# Reading a nanobody interface with RhaS, one mutation at a time

The target is RhaS, an HTH-type transcriptional activator from Gammaproteobacteria: MASTPKTFYEQEIDRLYGDIATPQRHYALIRQSKAFMEKHYAQKLELDDLAQAAFMSRFHYVRIFKQLYGLTPRNYLRDMRIAKAKELLKQGHSITDTCADVGYESLSTFSNTFKKSTGYSPREFREFHLNL

The starting binder is a 120-residue nanobody (VHH): QVQLVESGGGLVQAGGSLRLSCAASGFTSSITYFNWFRRAPGKEREFVAAIDNDGDITFYTDSVQGRFTISRDHAKNTVSLQMNSLRPEDTAVYYCAALTYIRGTNSTYWGQGTRVTVSA

Predicted structure:
């Protein structure tokens, strides 16, 4: 019955792909996708690309990734890009170059995301760390 | 036009060794990872091992860790799976897979498989 239980299909998914009891089988493919993300973070990455790098469906990938790392793949990518942006800004790179180098197509999107993540605009952050 | 051809399968006694090879040809794009998967009779395909294109980063499923070794030969454009201390539960058809990444798009290519039978 399509309407009844979360029990059979959800339990089996949890045991095969998300259950902590068999973590290493899923963990290796998730680690492969994470390594792929780290290599390609500055390029356009869609959720399907990340899931394909783990040889998983989008649904299973997001759930297992969140179980293993505590946040969604999209938020993980965002946090990694912002961490790299901080490094580049501390080194004196321009805000425009930093935006492009960490994979944002729009300066406004980059600036808003950076400020939401760090509490400072990219300009404020750069000026603080370069004593400007 | 990417083609993957596995070889090296066969019948081997438990405790024995076998080396699988996967020849890659027709590449016009960057391979990011090579993977080995296997399918035992009546079961779903499962991950075995992976290696990045440079040969530096490897991943293994727990049941083969320490017994199987994946390696990359750039000169021959091949990936190998050295299987030691084989067990009957390693009996399966083994598939090579390649992941490519072009302009923000992943593509997956599969070989036809090579059969490995491990007798008690």
């Amino acid at each position: 019955m399509a309407s009844t239980p979360k029990t059979f299909y959800e339990q089996e998914i949890d045991r095969l792909y998300g259950d902590i009891a068999t973590p290493q089988r899923h963990y290796a493919l998730i680690r492969q996708s994470k390594a792929f993300m780290e290599k390609h973070y500055a390029q356009k990455l869609e959720l399907d690309d990340l899931a394909q790098a783990a040889f998983m469906s989008r649904f299973h990938y997001v759930r297992i990734f969140k179980q293993l790392y505590g946040l969604t793949p999209r938020n993980y990518l965002r946090d990694m890009r912002i961490a790299k942006a901080k490094e580049l800004l501390k080194q004196g790179h321009s805000i425009t170059d930093t935006c492009a180098d960490v994979g944002y197509e729009s300066l406004s999107t980059f600036s808003n995301t950076f400020k939401k993540s760090t509490g400072y605009s990219p300009r404020e952050f750069r000026e603080f760390h370069l004593n400007l | 036009q990417v083609q993957l051809v596995e070889s090296g399968g066969g019948l081997v006694q438990a405790g024995g060794s076998l080396r699988l090879s996967c020849a890659a040809s027709g590449f016009t794009s960057s391979i990011t990872y090579f993977n080995w998967f296997r399918r035992a009779p009546g079961k779903e395909r499962e991950f075995v091992a992976a290696i990045d294109n440079d040969g530096d980063i490897t991943f293994y499923t727990d049941s083969v860790q320490g017994r199987f070794t994946i390696s990359r030969d750039h000169a021959k454009n091949t990936v190998s799976l050295q299987m030691n201390s084989l067990r009957p539960e390693d009996t399966a058809v083994y598939y090579c897979a390649a992941l490519t990444y072009i302009r923000g798009t992943n593509s997956t290519y599969w070989g036809q498989g090579t059969r490995v039978t491990v007798s008690a």

The site on RhaS is largely helical. The helices present Ala28, Leu29, Phe36 and Ala53 among the polar residues Gln24, Arg31, Gln32, Asp49 and Gln52, while loops add His40, Gln43, Lys44, Leu45 and Phe55. The nanobody meets this surface with its three binding loops, CDR1 to CDR3, and part of its framework. Numbering runs sequentially along each chain and follows no antibody scheme.

Every structure here, and every gain, loss or tie, is a computed estimate rather than a measurement. Each mutant is made from the parent, meaning the best design up to that point, and is compared with it.

## 1. Tyr101 to threonine

How does threonine in place of the binder's Tyr101 rate as a change to binding?

Prediction: Very harmful, most likely. Tyr101, in CDR3, lies against target Phe36, His40, Gln43 and Leu45 and hydrogen-bonds to the backbone of Lys44. With threonine, no reliable binding pose emerges. The short side chain probably cannot span the surface that the ring covers.

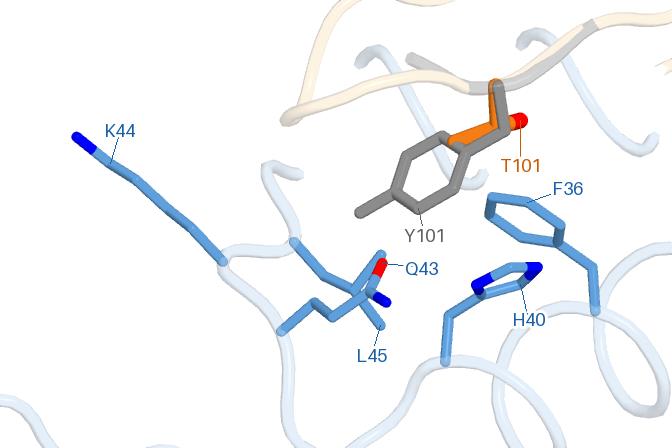
Threonine (orange) in place of Tyr101 (gray), laid onto the parent's pose, with target Phe36, His40, Gln43, Lys44 and Leu45 in blue. In every panel, a dashed line is a polar contact in that particular model; the description keeps to bonds found in a majority of the models.

## 2. Asn106 to aspartate

Does aspartate in place of Asn106 reduce the binder's affinity for the target?

Prediction: Yes, affinity seems to fall sharply. Asn106, also in CDR3, touches target Phe36, Asp49 and Gln52 and forms hydrogen bonds with Asp49. The mutant cannot be placed with confidence. Aspartate keeps the shape but brings a negative charge, which the target's Asp49 may repel.

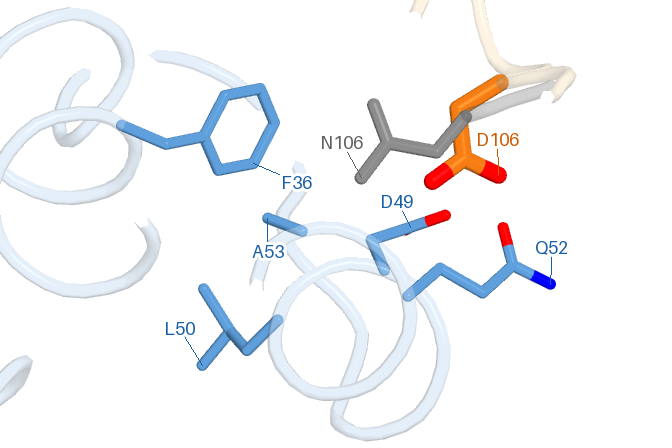
Aspartate in place of Asn106, on the parent's pose, near target Phe36, Asp49 and Gln52.

## 3. Asn106 to histidine

Would you expect histidine in place of Asn106 to help the binder engage the target?

Prediction: No, it should hinder engagement severely. Where asparagine nestles against target Phe36, Asp49 and Gln52, histidine leaves the binding arrangement uncertain. Its rigid, polar ring may fit this spot poorly.

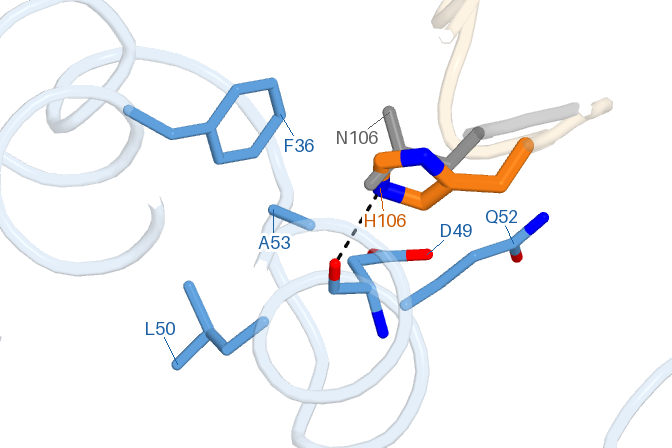
Histidine in place of Asn106, with target Phe36, Asp49, Gln52 and Ala53.

## 4. Ala97 to methionine

How would binding shift if the binder took on methionine in place of Ala97?

Prediction: It would likely weaken a great deal. Ala97 sits at the base of CDR3 and rests against target Phe55. The mutant has no dependable pose. Methionine often pairs well with aromatic rings, so the likelier trouble is a lack of room for its long side chain.

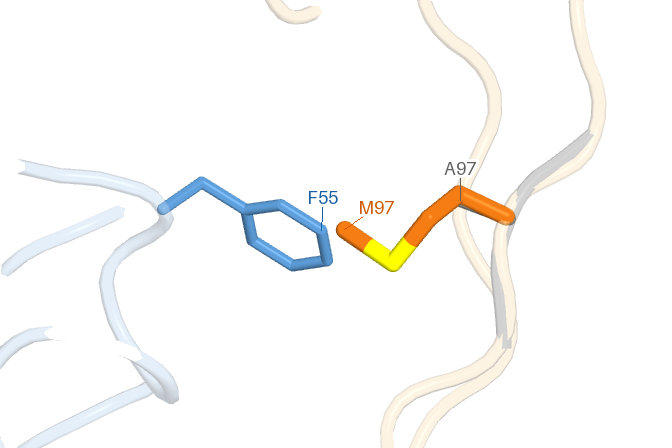
Methionine in place of Ala97, on the parent's pose, beside target Phe55.

## 5. Asn35 to tyrosine

I need a binder at least as good as the parent. Does tyrosine in place of Asn35 clear that bar?

Prediction: No, it falls short. Asn35, in CDR1, contacts target Phe55. Tyrosine keeps that contact and also reaches target Gln32, making a hydrogen bond. Elsewhere, binder Leu99 gains contact with target Phe36, while binder Ala97 loses Phe55. The large ring may disturb the fit around Phe55, at a cost that the new contacts do not repay.

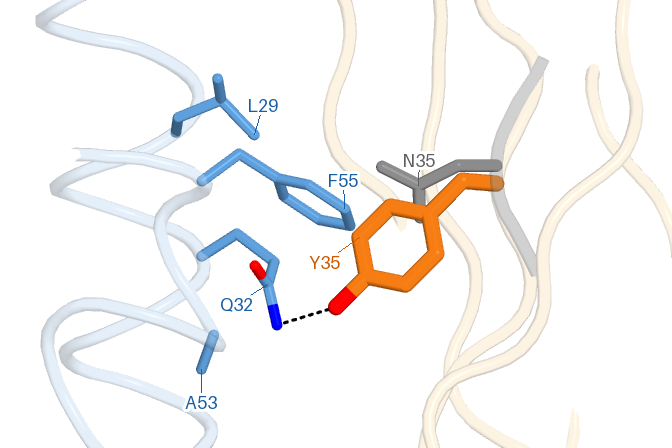
Tyrosine in place of Asn35, among target Leu29, Gln32, Ala53 and Phe55.

## 6. Asn35 to methionine

How does methionine in place of the binder's Asn35 rate as a change to binding?

Prediction: Strongly harmful, most likely. The compact amide beside target Phe55 becomes a longer, nonpolar chain, and the complex can no longer be modelled convincingly. Taken with tyrosine, this suggests that space here is limited.

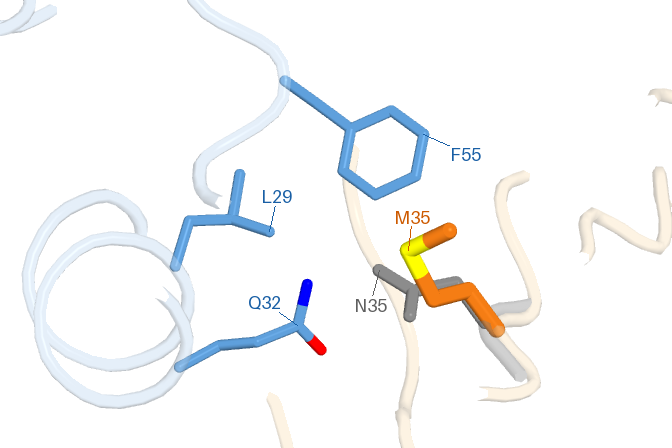
Methionine in place of Asn35, on the parent's pose, with target Leu29, Gln32 and Phe55.

## 7. Tyr33 to isoleucine

Does isoleucine in place of Tyr33 lower the binder's affinity?

Prediction: Yes, affinity seems to drop steeply. Tyr33, in CDR1, lays its ring against target Gln32 and Phe36, about one helical turn apart. The mutant finds no clear placement. Isoleucine is hydrophobic, but its branched shape is probably a poor substitute for a flat ring.

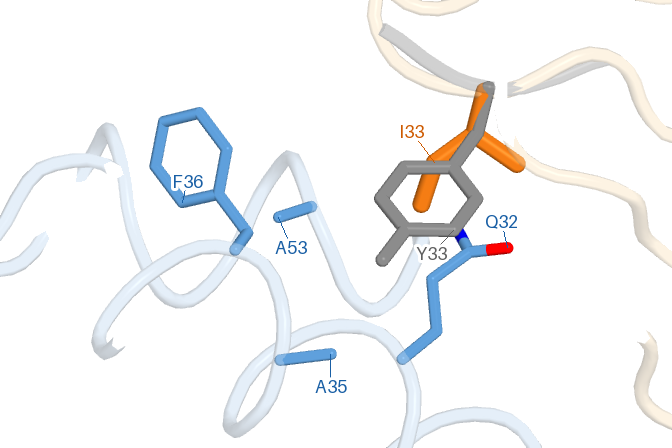
Isoleucine in place of Tyr33, on the parent's pose, near target Gln32, Ala35 and Phe36.

## 8. Tyr101 to asparagine

Would you expect asparagine in place of Tyr101 to help the binder engage RhaS?

Prediction: No, it should be a major hindrance. Tyrosine's contacts with target Phe36 and the neighboring loop give way to an uncertain pose. Asparagine can form hydrogen bonds, but like threonine it presumably lacks the necessary reach and breadth.

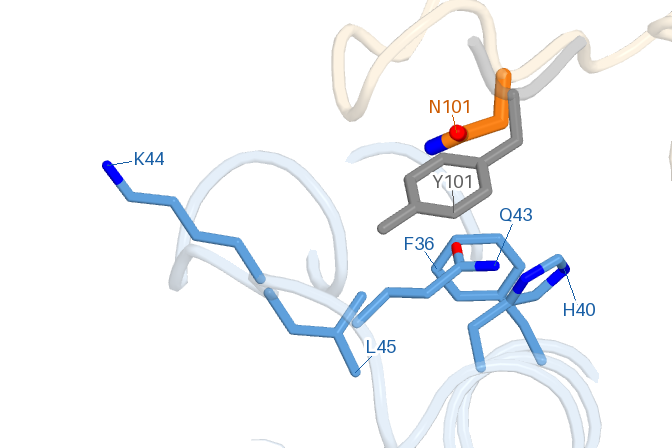
Asparagine in place of Tyr101, on the parent's pose, with target Phe36, His40, Gln43 and Leu45.

## 9. Thr105 to aspartate

How would binding shift if the binder carried aspartate in place of Thr105?

Prediction: It would probably not shift much. Thr105, in CDR3, only grazes target Asp49, and aspartate makes no lasting contact with the target. The position seems peripheral enough to tolerate a charge. The parent keeps threonine.

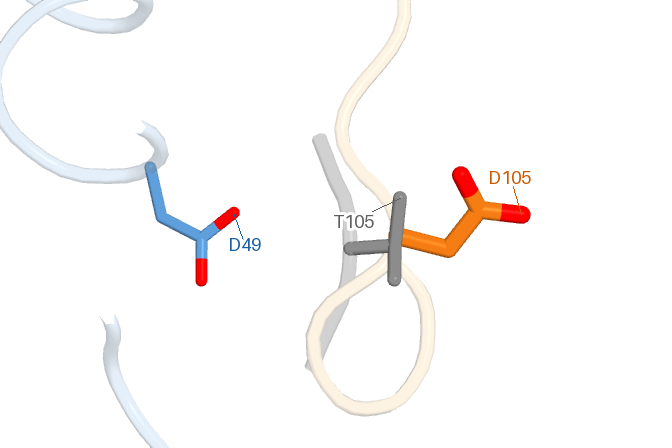
Aspartate in place of Thr105, shown with target Asp49.

## 10. Tyr33 to aspartate

Is a binder with aspartate in place of Tyr33 at least as good as the parent?

Prediction: No, it falls far short. The ring that covers target Gln32 and Phe36 is gone, and no trustworthy pose results. Aspartate offers little packing surface, and burying its charge against Phe36 would probably be costly.

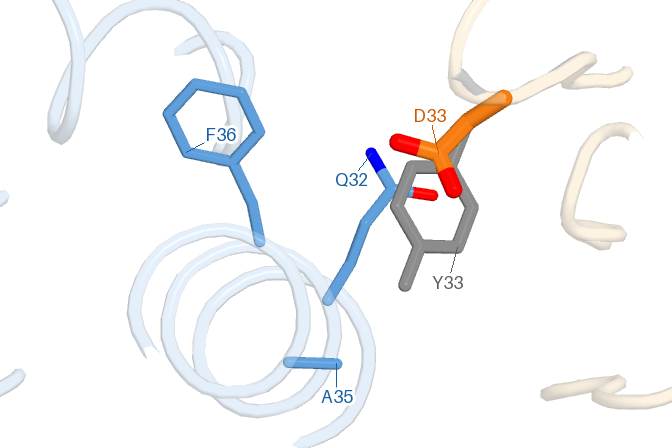
Aspartate in place of Tyr33, on the parent's pose, beside target Gln32, Ala35 and Phe36.

## 11. Phe59 to tyrosine

How does tyrosine in place of the binder's Phe59 rate as a change to binding?

Prediction: Harmful, most likely. Phe59, in CDR2, leans on target Arg31 and Gln32. Tyrosine adds only a hydroxyl, yet the mutant's placement is unsure. These polar neighbors could plausibly accept a hydroxyl, so the contacts do not explain the loss.

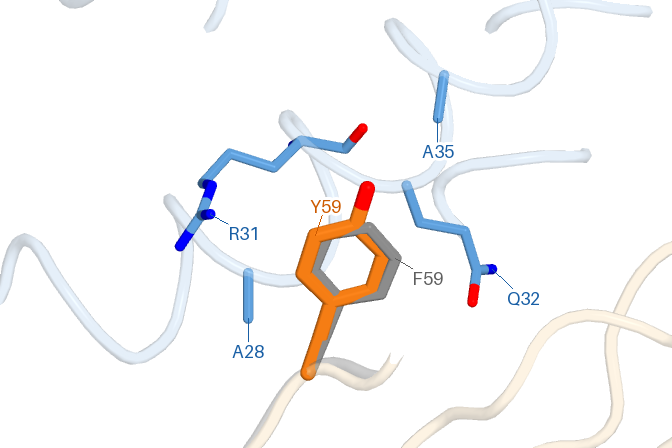
Tyrosine in place of Phe59, on the parent's pose, with target Ala28, Arg31, Gln32 and Ala35.

## 12. Tyr101 to tryptophan

Does tryptophan in place of Tyr101 reduce the binder's affinity for the target?

Prediction: No, affinity seems to increase. Tryptophan retains the contacts with target Phe36, His40 and Leu45 and extends to Asp49. A hydrogen bond to Gln43 replaces the one to the Lys44 backbone. The larger ring system probably covers this patch more fully, consistent with the poor showing of both small side chains. Trp101 is carried forward in the new parent.

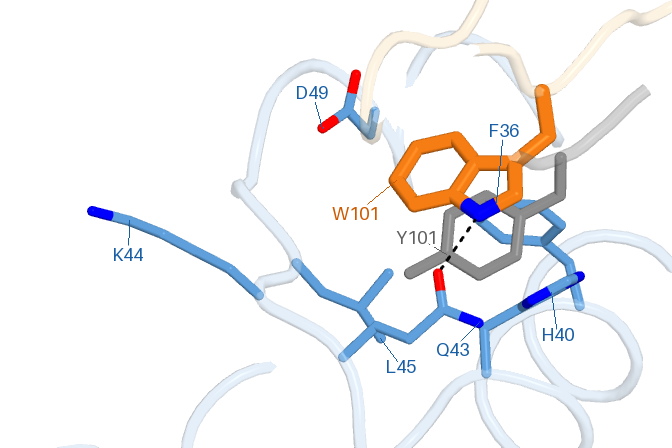
Tryptophan in place of Tyr101, among target Phe36, His40, Gln43, Lys44, Leu45 and Asp49.

## 13. Tyr33 to arginine

Would you expect arginine in place of Tyr33 to help this binder engage the target?

Prediction: No, it should hinder engagement badly. Tyrosine still rests on target Gln32 and Phe36 in this parent, whereas arginine yields no well-defined complex. A flexible, charged chain apparently cannot stand in for the aromatic ring, despite its length.

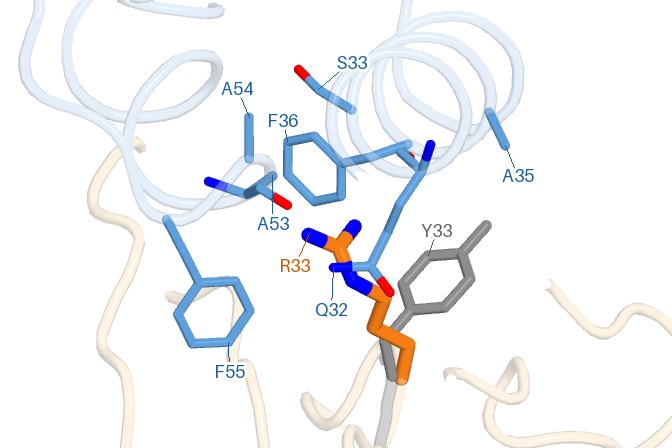
Arginine in place of Tyr33, on the parent's pose, near target Gln32, Phe36, Ala53 and Phe55.

## 14. Asn35 to histidine

How would binding shift if the binder took on histidine in place of Asn35?

Prediction: It would likely become much weaker. In this parent, Asn35 hydrogen-bonds to target Gln32 as well as touching Phe55. The histidine mutant lacks a convincing pose. Although polar, histidine is bulkier than asparagine, as are tyrosine and methionine, which again points to crowding.

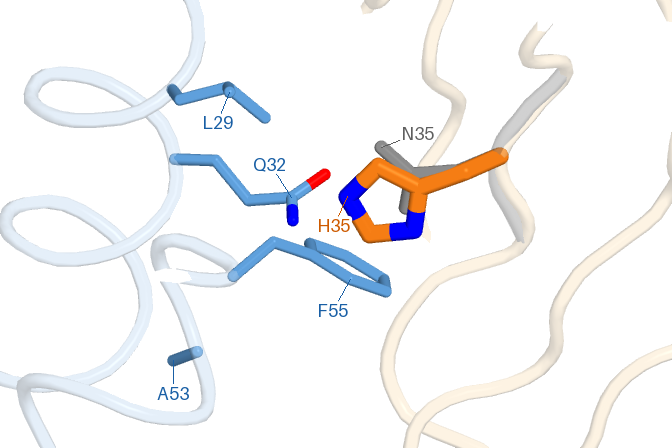
Histidine in place of Asn35, on the parent's pose, with target Leu29, Gln32 and Phe55.

## 15. Tyr33 to glutamine

If the parent sets the bar, does a binder with glutamine in place of Tyr33 clear it?

Prediction: No, it misses by a wide margin. Without the ring against target Gln32 and Phe36, the binder cannot be positioned reliably. Glutamine is neutral, so charge alone is unlikely to explain the losses at this position.

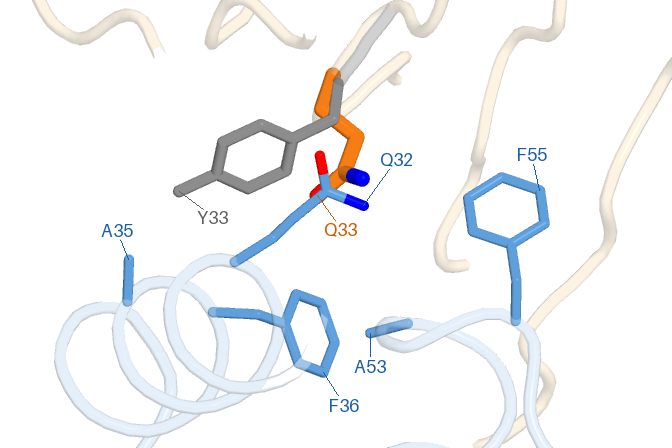
Glutamine in place of Tyr33, on the parent's pose, near target Gln32, Ala35 and Phe36.

## 16. Asn106 to leucine

How does leucine in place of the binder's Asn106 rate as a change to binding?

Prediction: Beneficial, most likely. Leucine preserves the contacts with target Phe36, Asp49 and Gln52 and adds Ala53. The hydrogen bonds with Asp49 disappear, and the leucine backbone bonds to Gln52 instead. A nonpolar side chain probably suits Phe36 and Ala53 better than asparagine, aspartate or histidine does. Leu106 joins Trp101 in the parent.

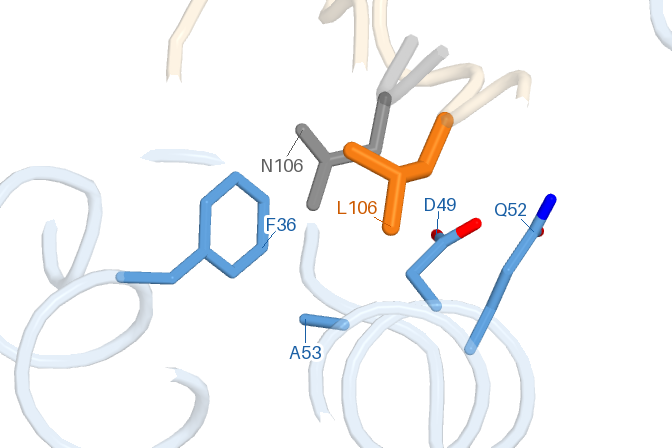
Leucine in place of Asn106, with target Phe36, Asp49, Gln52 and Ala53.

## 17. Tyr33 to phenylalanine

Does phenylalanine in place of Tyr33 lower the binder's affinity?

Prediction: No, affinity seems to rise. The ring stays against target Gln32 and Phe36 and now also meets Ala35 and Lys39. Elsewhere, binder Asp52 in CDR2 gains a salt bridge with target Lys39, and binder Trp101 gains a hydrogen bond to target His40. Removing the hydroxyl while keeping the ring may let the binder settle more snugly against the helix. Phe33 is carried forward.

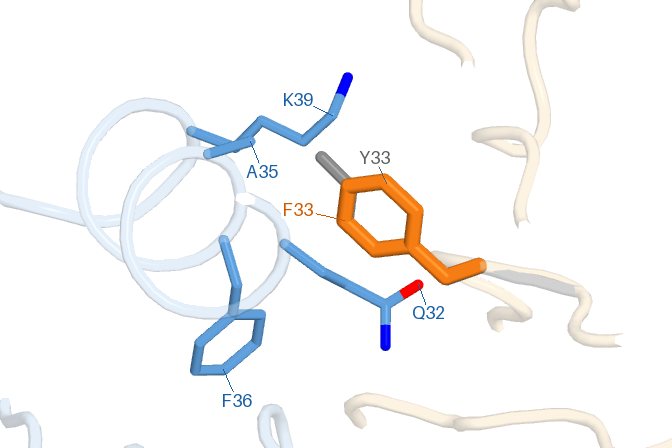
Phenylalanine in place of Tyr33, with the earlier binder laid onto the mutant's pose, beside target Gln32, Ala35, Phe36 and Lys39.

## 18. Ala97 to valine

Would you expect valine in place of Ala97 to help the binder engage RhaS?

Prediction: No, engagement seems essentially unaffected. Valine touches target Phe55 just as alanine does. Binder Thr108 and the Leu106 backbone lose their hydrogen bonds to target Gln52, though Thr108 now presses against that residue. There appears to be room for valine, unlike methionine, but no net benefit. The parent keeps alanine.

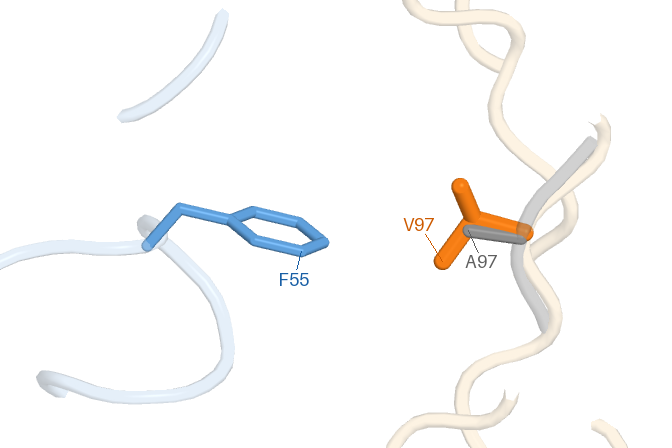
Valine in place of Ala97, with the parent laid onto the mutant's pose, beside target Phe55.

## What does RhaS want from a binder?

The best design carries Phe33, Trp101 and Leu106, has a confidently modelled interface, and is predicted to be far better than the starting nanobody.

Its sequence is: QVQLVESGGGLVQAGGSLRLSCAASGFTSSITFFNWFRRAPGKEREFVAAIDNDGDITFYTDSVQGRFTISRDHAKNTVSLQMNSLRPEDTAVYYCAALTWIRGTLSTYWGQGTRVTVSA

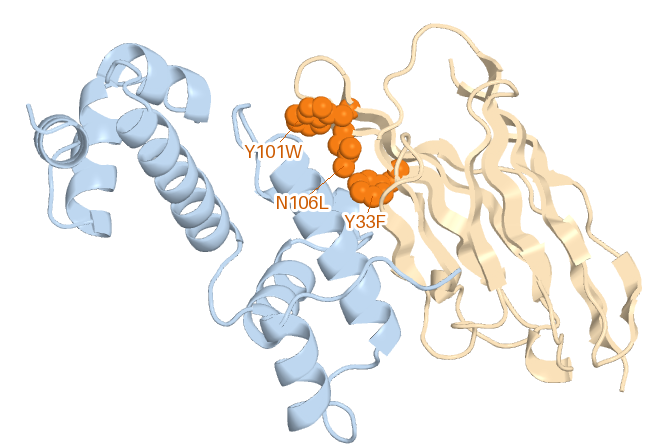
The whole final complex, with the target pale blue, the binder pale orange and the changed side chains Phe33, Trp101 and Leu106 as orange spheres.

The predictions favor surrounding target Phe36 with aromatic and nonpolar side chains. At binder position 33 they prefer phenylalanine to tyrosine, and disfavor all the nonaromatic replacements tried. At 101 they call for a large aromatic residue, best of all tryptophan, which also hydrogen-bonds to target His40 and Gln43. At 106 they favor leucine, which reaches target Ala53, and count strongly against aspartate and histidine.

Around target Phe55, they favor compact residues at two binder positions: asparagine at 35, and alanine or valine at 97. Phenylalanine is preferred to tyrosine at 59, while 105 accepts threonine or aspartate. The framework's Phe37, Phe47 and Trp110 together cover target Ala28, Leu29 and Phe55, although no mutant tests them.

The changes to avoid, on these estimates, are removing the rings at 33 and 101 and forcing bulky side chains into 35 or 97. Fit appears to be a better guide than hydrogen bonds alone: tyrosine at 35 adds one and ranks lower, while leucine at 106 gives up those with target Asp49 and ranks higher.